Interviewer: What is the target, and where does the antibody sit on it?

Designer: It is a Bacteroidota protein containing a secretion system C-terminal sorting domain, and our sequence may be just one domain of it. The site spans several strands and their adjoining loops, mixing aromatic, aliphatic and charged residues. All structures and outcomes here are computed, and none has been checked by experiment.

Interviewer: Here is the target sequence: MDYKLNNYPNPFNESTVIEATIPENTSGEIIITDVTGKQVQRVVLSTSKNKVELQGNELGYGIFFYSLYINGEYIQTKKLIRIQ

The starting antibody Fv is: VH: DVQLQESGPSLVKPSQTLSLTCSVTGDSISRDDQSWIRKFPGNRLEYMGYVSSRGRTKYNPSLKSRISITRDTSKNQYYLDLNSVTTEDTATYYCANPHMIYWGQGTLVTVSA VL: DIVLTQSPATLSVTPGNSVSLSCRASQSVGDSLHWYQQKSHESPRLLIKFEDVKMSGIPSRFSGSGSGTDFTLSINSVETEDFGMYFCQQQDYRPWTFGGGTKLEIK

The predicted pose of the binder on its target:
Amino acid sequence: MDYKLNNYPNPFNESTVIEATIPENTSGEIIITDVTGKQVQRVVLSTSKNKVELQGNELGYGIFFYSLYINGEYIQTKKLIRIQ
Amino acid sequence: DVQLQESGPSLVKPSQTLSLTCSVTGDSISRDDQSWIRKFPGNRLEYMGYVSSRGRTKYNPSLKSRISITRDTSKNQYYLDLNSVTTEDTATYYCANPHMIYWGQGTLVTVSA
Amino acid sequence: DIVLTQSPATLSVTPGNSVSLSCRASQSVGDSLHWYQQKSHESPRLLIKFEDVKMSGIPSRFSGSGSGTDFTLSINSVETEDFGMYFCQQQDYRPWTFGGGTKLEIK
């Protein structure tokens, strides 16, 4: 199954939109971590709210990872890049 | 930081169940997936599977009928059970999280009559 | 399963020289290719995630490159603490797989 996890723009400064296809009757969760593996942000997605805007000022600059979970099952991780 | 420590028997007889515990300290375990990986003699690594913070599991298909990964969040512990072992299951077993950034020091399990 | 082929199996180098370690995937894994170091009597240590992202605390002499099926870990001016095993790992297709490793040893 392709959940189409992505964010745009990437790299970004002010904001980016994280999106994924969330199957009906499931819950989506995005965990954002820094390069030490520490969680720095969490966002929730659903079938009807499959896009969430992430504000840049809630993160520092640099590279982060964001991981999609569906009903608690790890699915996929991608890079999130914030530049000035 | 997260620290992980594997524990369990170092010797298991063929046909028995290999049972290991991973004890996790540091940041909250409830937000992390717990993976098990093993390293065979000759340096071959195999990803065995994981259990999520919500109890969901995913296993390597090569092990699916023999493997069980469970957790006890009240103890910050994760468990590996591997049934019906043979000498080919002799390996160093590691637990790791999140997403294999932090690894335990590993425990050698020998399967021998 | 995706097979990751690492070459060479053993690489002998004099400290101060630079080396490149190769990992080739049997099919494209995009950028979902990660590099680990394992020194004698230690657990694996994640060096590089997503082909070229160095993890916190990894010395600047380490770098990664490549995409799709061909990936390289480079170590500029090898230091004595760098000797050990290096593994690549893909997380694009389940089951997730590791390469067979490259042993970096003193010449």

Numbering runs sequentially along each chain, with no antibody scheme. Each step modifies the best design so far, the parent. What does light-chain aspartate 31 to tryptophan do?

Designer: It ranks far worse, so the parent stays. Asp31, in CDR-L1, only grazes target Lys79, and with tryptophan the complex has no reliable pose. A bulky ring may not fit there, or the negative charge near the lysine may matter, but there is no trustworthy structure to decide from.

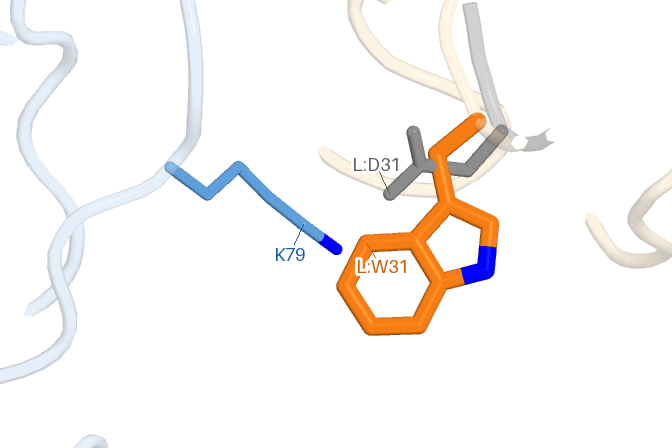
Light-chain aspartate 31 to tryptophan near target Lys79, with the old side chain gray, the new one orange and target residues blue. These views use one predicted model apiece and draw its polar contacts as dashes; the description keeps to bonds found in a majority of the models.

Interviewer: What about heavy-chain serine 53 to leucine?

Designer: That comes out far ahead in the prediction and becomes the parent. The serine, in CDR-H2, has no consistent contact, whereas leucine rests against target Tyr69. Covering an aromatic ring with a nonpolar side chain plausibly explains the gain, even though heavy-chain His99 loses its contact with target Tyr74.

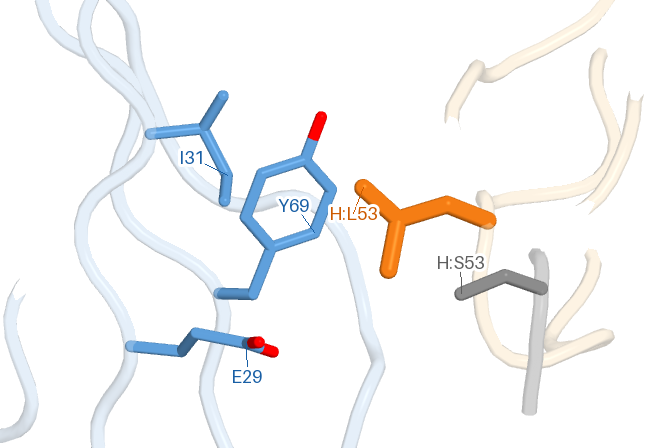
Heavy-chain serine 53 to leucine, with target Glu29, Ile31 and Tyr69.

Interviewer: And light-chain serine 56 to tyrosine?

Designer: It ranks about level and is not kept. Serine in this CDR-L2 position brushes target Val35 and Thr36, and tyrosine lies more fully against both. Extra contact with that loop apparently adds little.

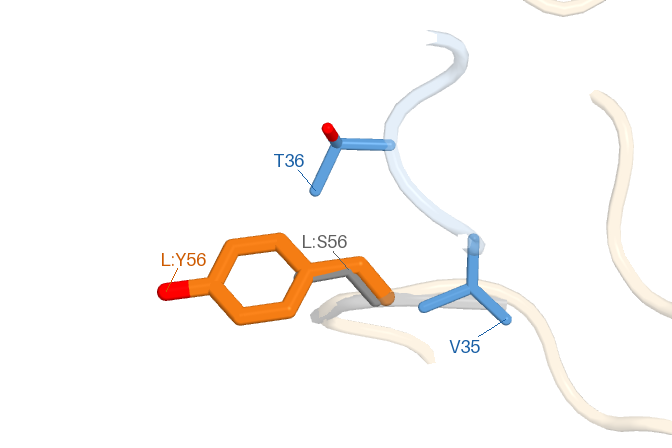
Light-chain serine 56 to tyrosine, with target Val35 and Thr36.

Interviewer: How does heavy-chain tyrosine 50 to phenylalanine fare?

Designer: The prediction is essentially unchanged, so tyrosine stays. This CDR-H2 ring still meets target Tyr74, but without the hydroxyl its hydrogen bond to that residue's backbone goes. Heavy-chain His99 regains Tyr74, while heavy-chain Ile101 and Tyr102 lose their contacts with target Thr36. The hydroxyl seems dispensable, though these shifts could offset one another.

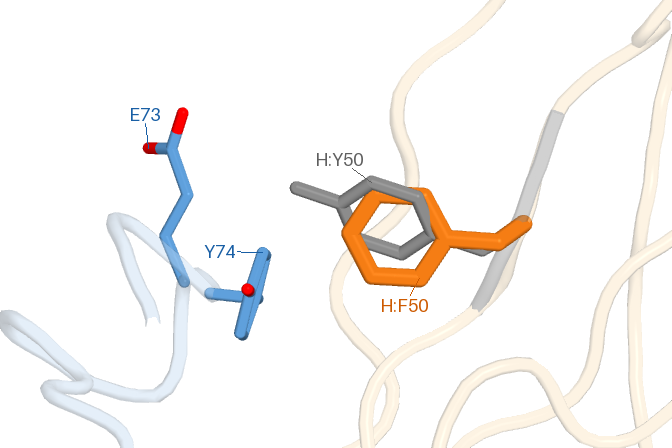
Heavy-chain tyrosine 50 to phenylalanine, with target Glu73 and Tyr74.

Interviewer: What happens with heavy-chain serine 52 to threonine together with heavy-chain histidine 99 to phenylalanine?

Designer: The pair is computed to be favorable, and both are carried forward. Threonine, in CDR-H2, keeps serine's contact with target Tyr69 and its hydrogen bond to the Gly72 backbone, and also reaches Tyr74. In CDR-H3, phenylalanine trades histidine's contact with target Thr77 for Thr33 and Phe65. Heavy-chain Leu53 also picks up target Ile31.

There are losses too: heavy-chain Tyr50's hydrogen bond, heavy-chain Lys58's salt bridge with target Glu73, and light-chain Phe50's contact with target Lys78. Better nonpolar packing may outweigh them, but neither replacement can be credited alone.

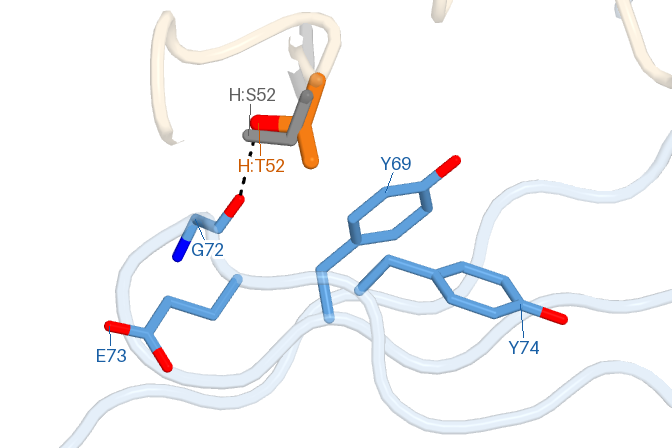
Heavy-chain serine 52 to threonine, with target Tyr69, Gly72, Glu73 and Tyr74.

Interviewer: And heavy-chain leucine 53 to methionine with light-chain phenylalanine 50 to threonine?

Designer: This step comes out behind in the prediction, and both are dropped. Methionine touches target Ile31 and Tyr69 just as leucine does. Threonine, in CDR-L2, keeps contact with target Lys79 and gains a backbone hydrogen bond to it, but gives up Phe65 and Thr77. Losing the ring's coverage is the likelier cause, although the step doesn't separate the two replacements.

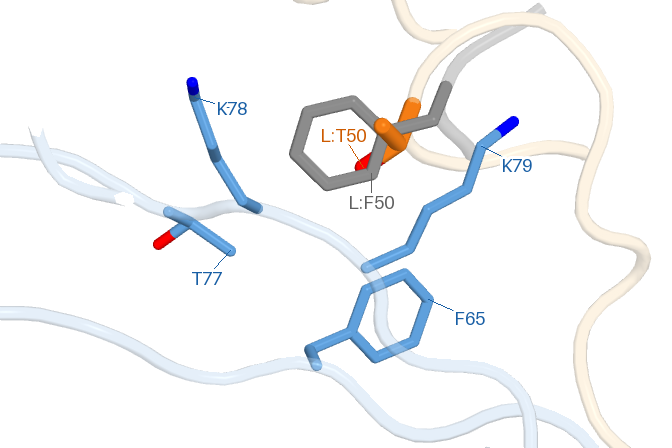
Light-chain phenylalanine 50 to threonine, with target Phe65, Thr77, Lys78 and Lys79.

Interviewer: What does light-chain methionine 55 to isoleucine do?

Designer: It is computed to be neutral, and the parent stands. Methionine, in CDR-L2, lies against target Val35 and Phe65, while the shorter, branched isoleucine only skims Val35. The contacts don't explain why that loss costs nothing evident.

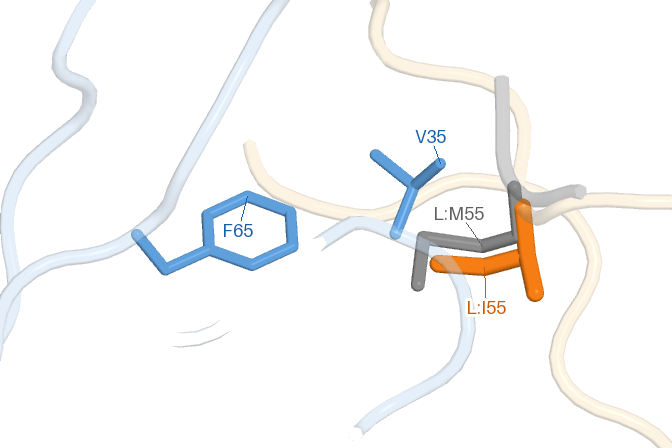
Light-chain methionine 55 to isoleucine, with target Val35 and Phe65.

Interviewer: How about light-chain lysine 49 to tyrosine?

Designer: The two rank about equally, so lysine remains. Either side chain at this framework position leans on target Phe65. With tyrosine, light-chain Phe50 gains a backbone hydrogen bond to target Lys79, and light-chain Gln91 a hydrogen bond to target Tyr74, without improving the ranking. Lysine's hydrocarbon stem may already supply enough contact.

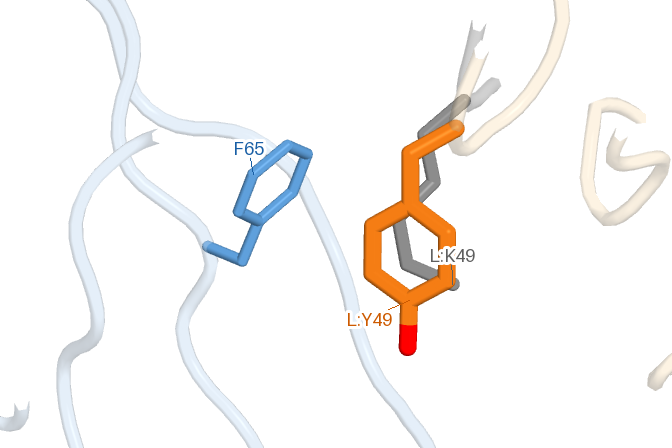
Light-chain lysine 49 to tyrosine, with target Phe65.

Interviewer: And light-chain aspartate 52 to glutamine?

Designer: It comes out even in the prediction and is set aside. The CDR-L2 aspartate forms a salt bridge with target Lys79, which neutral glutamine hardly reaches. That bridge appears to contribute little, perhaps because water competes for both charges.

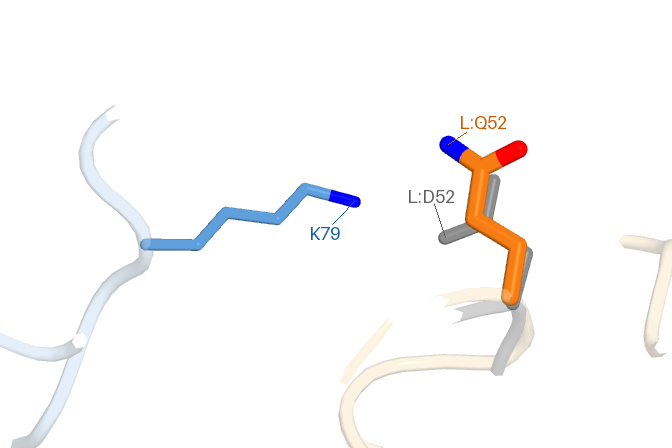
Light-chain aspartate 52 to glutamine, with target Lys79.

Interviewer: What comes of heavy-chain aspartate 32 to arginine plus heavy-chain arginine 56 to lysine?

Designer: Together they rank much like the parent, and neither is adopted. In CDR-H1, Asp32 has no lasting contact, while arginine hydrogen-bonds to the backbone of target Gly37. In CDR-H2, lysine still rests on target Gly72 and Glu73, but loses arginine's hydrogen bond to the Asn71 backbone and its salt bridge with Glu73. Gain and loss may cancel, or both may be minor.

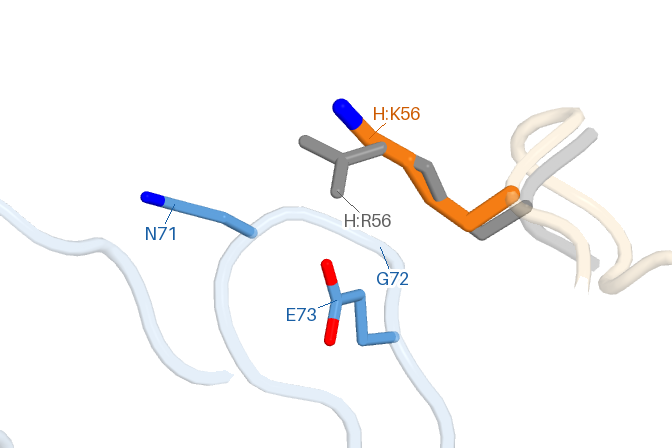
Heavy-chain arginine 56 to lysine, with target Asn71, Gly72 and Glu73.

Interviewer: And heavy-chain threonine 52 to glutamate with light-chain methionine 55 to histidine?

Designer: The combination is computed to be strongly unfavorable and is discarded. In the parent, Thr52 fits against target Tyr69, Gly72 and Tyr74, and Met55 against target Val35 and Phe65. Afterwards no dependable pose emerges. I suspect the glutamate, which would put a longer, charged side chain in a close-fitting spot near target Glu73, but histidine could also be responsible.

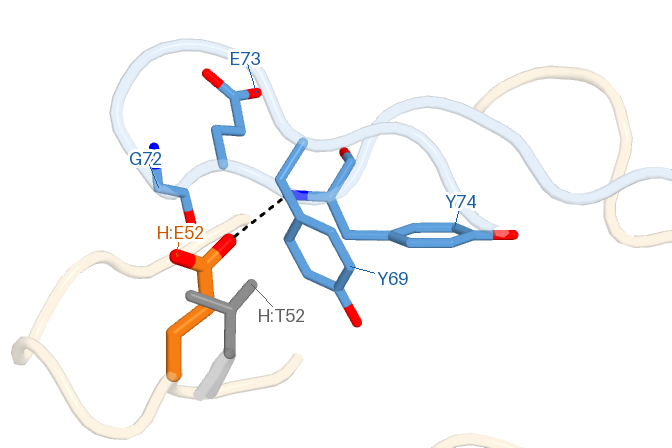
Heavy-chain threonine 52 to glutamate, with target Tyr69, Gly72, Glu73 and Tyr74.

Interviewer: What about heavy-chain leucine 53 to alanine?

Designer: Alanine ranks worse, so leucine stays. The contacts with target Ile31 and Tyr69 disappear, leaving the position as unengaged as it is with serine. That suggests the side chain needs enough length to reach the patch, as well as being nonpolar.

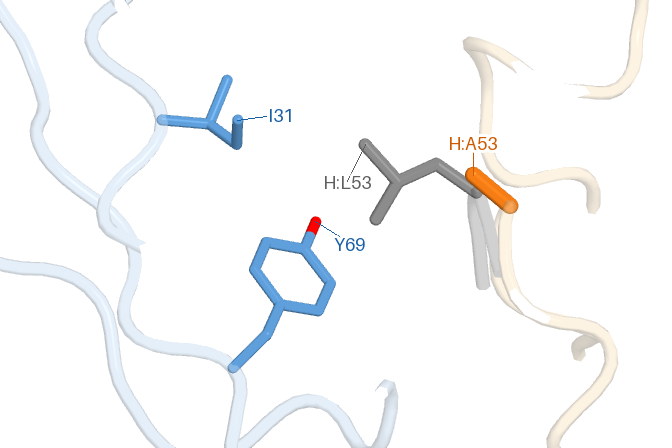
Heavy-chain leucine 53 to alanine, with target Ile31 and Tyr69.

Interviewer: And light-chain serine 56 to methionine?

Designer: The ranking hardly moves, and serine is retained. In this parent, serine already sits against target Val35 and Thr36, and methionine does the same. Heavy-chain Lys58 recovers its salt bridge with target Glu73 without evident benefit. As with tyrosine, extra bulk here seems tolerated but unrewarded.

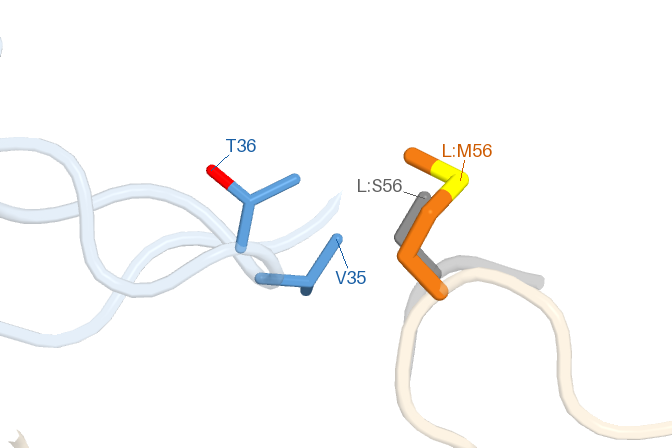
Light-chain serine 56 to methionine, with target Val35 and Thr36.

Interviewer: How do light-chain methionine 55 to lysine and light-chain tryptophan 96 to leucine fare together?

Designer: They fall behind in the prediction, leaving the parent in place. Lysine loses methionine's contacts with target Val35 and Phe65, and leucine, in CDR-L3, loses tryptophan's contact with target Tyr74. New contacts from light-chain Lys49 to target Val35, and a backbone hydrogen bond from light-chain Phe50 to target Lys79, don't compensate. Since isoleucine at 55 sheds contact harmlessly, the missing tryptophan or the added charge seems the more likely cause.

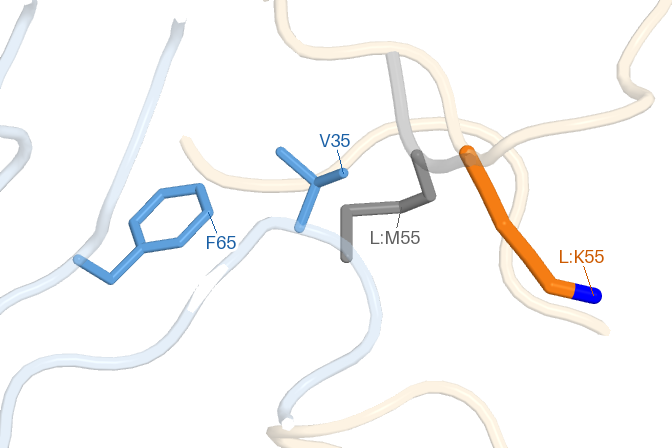
Light-chain methionine 55 to lysine, with target Val35 and Phe65.

Interviewer: What does heavy-chain proline 98 to methionine do?

Designer: It ranks better and becomes the parent. Proline, in CDR-H3, touches target Gly37, whereas methionine reaches Tyr74. Heavy-chain Ile101 takes over the Gly37 contact, and heavy-chain Leu53 loses target Ile31. A flexible nonpolar side chain against the tyrosine ring probably helps, and removing proline may also let the loop settle differently.

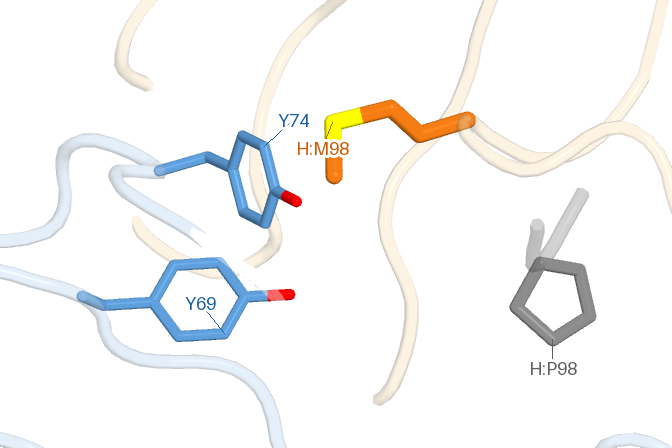
Heavy-chain proline 98 to methionine, with the old binder overlaid on the new pose and target Tyr69 and Tyr74 drawn.

Interviewer: Which design is best overall?

Designer: That one, which ranks far better than the start and has a confidently predicted interface. It carries four heavy-chain replacements: serine 52 to threonine, serine 53 to leucine, proline 98 to methionine and histidine 99 to phenylalanine.

Its sequence is: VH: DVQLQESGPSLVKPSQTLSLTCSVTGDSISRDDQSWIRKFPGNRLEYMGYVTLRGRTKYNPSLKSRISITRDTSKNQYYLDLNSVTTEDTATYYCANMFMIYWGQGTLVTVSA VL: DIVLTQSPATLSVTPGNSVSLSCRASQSVGDSLHWYQQKSHESPRLLIKFEDVKMSGIPSRFSGSGSGTDFTLSINSVETEDFGMYFCQQQDYRPWTFGGGTKLEIK

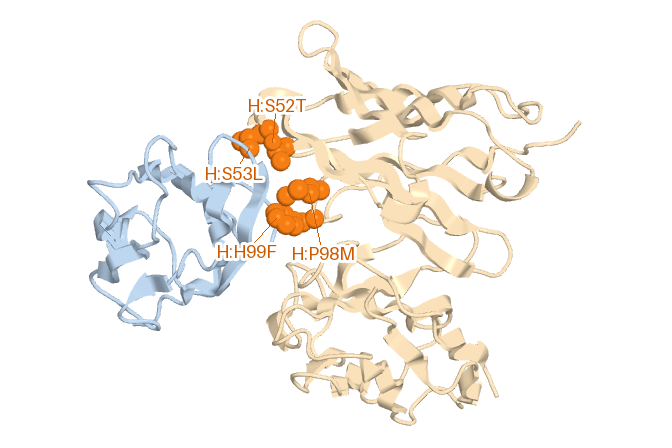
The whole final complex, with the target pale blue, the binder pale orange and side chains that differ from the start as orange spheres.

Interviewer: So what does this target want from a binder?

Designer: The predictions favor nonpolar coverage of its aromatic residues. Target Tyr69 suits a side chain with leucine's reach at heavy-chain 53, beside a small residue at 52 that hydrogen-bonds to the target's Gly72 backbone. Target Tyr74 is surrounded in the final model by heavy-chain Tyr50, Met98 and Phe99 and light-chain Trp96. Target Phe65 is covered by the light chain, where the ring of Phe50 looks worth keeping.

Added hydrogen bonds and salt bridges bring little computed benefit by themselves, as does extra bulk at light-chain 56. The predictions argue against tryptophan at light-chain 31, where aspartate ends up paired with target Lys79, and against very short side chains at heavy-chain 53. More tentatively, because the evidence comes from paired replacements, they disfavor glutamate at heavy-chain 52, histidine or lysine at light-chain 55, and removing the rings at light-chain 50 and 96.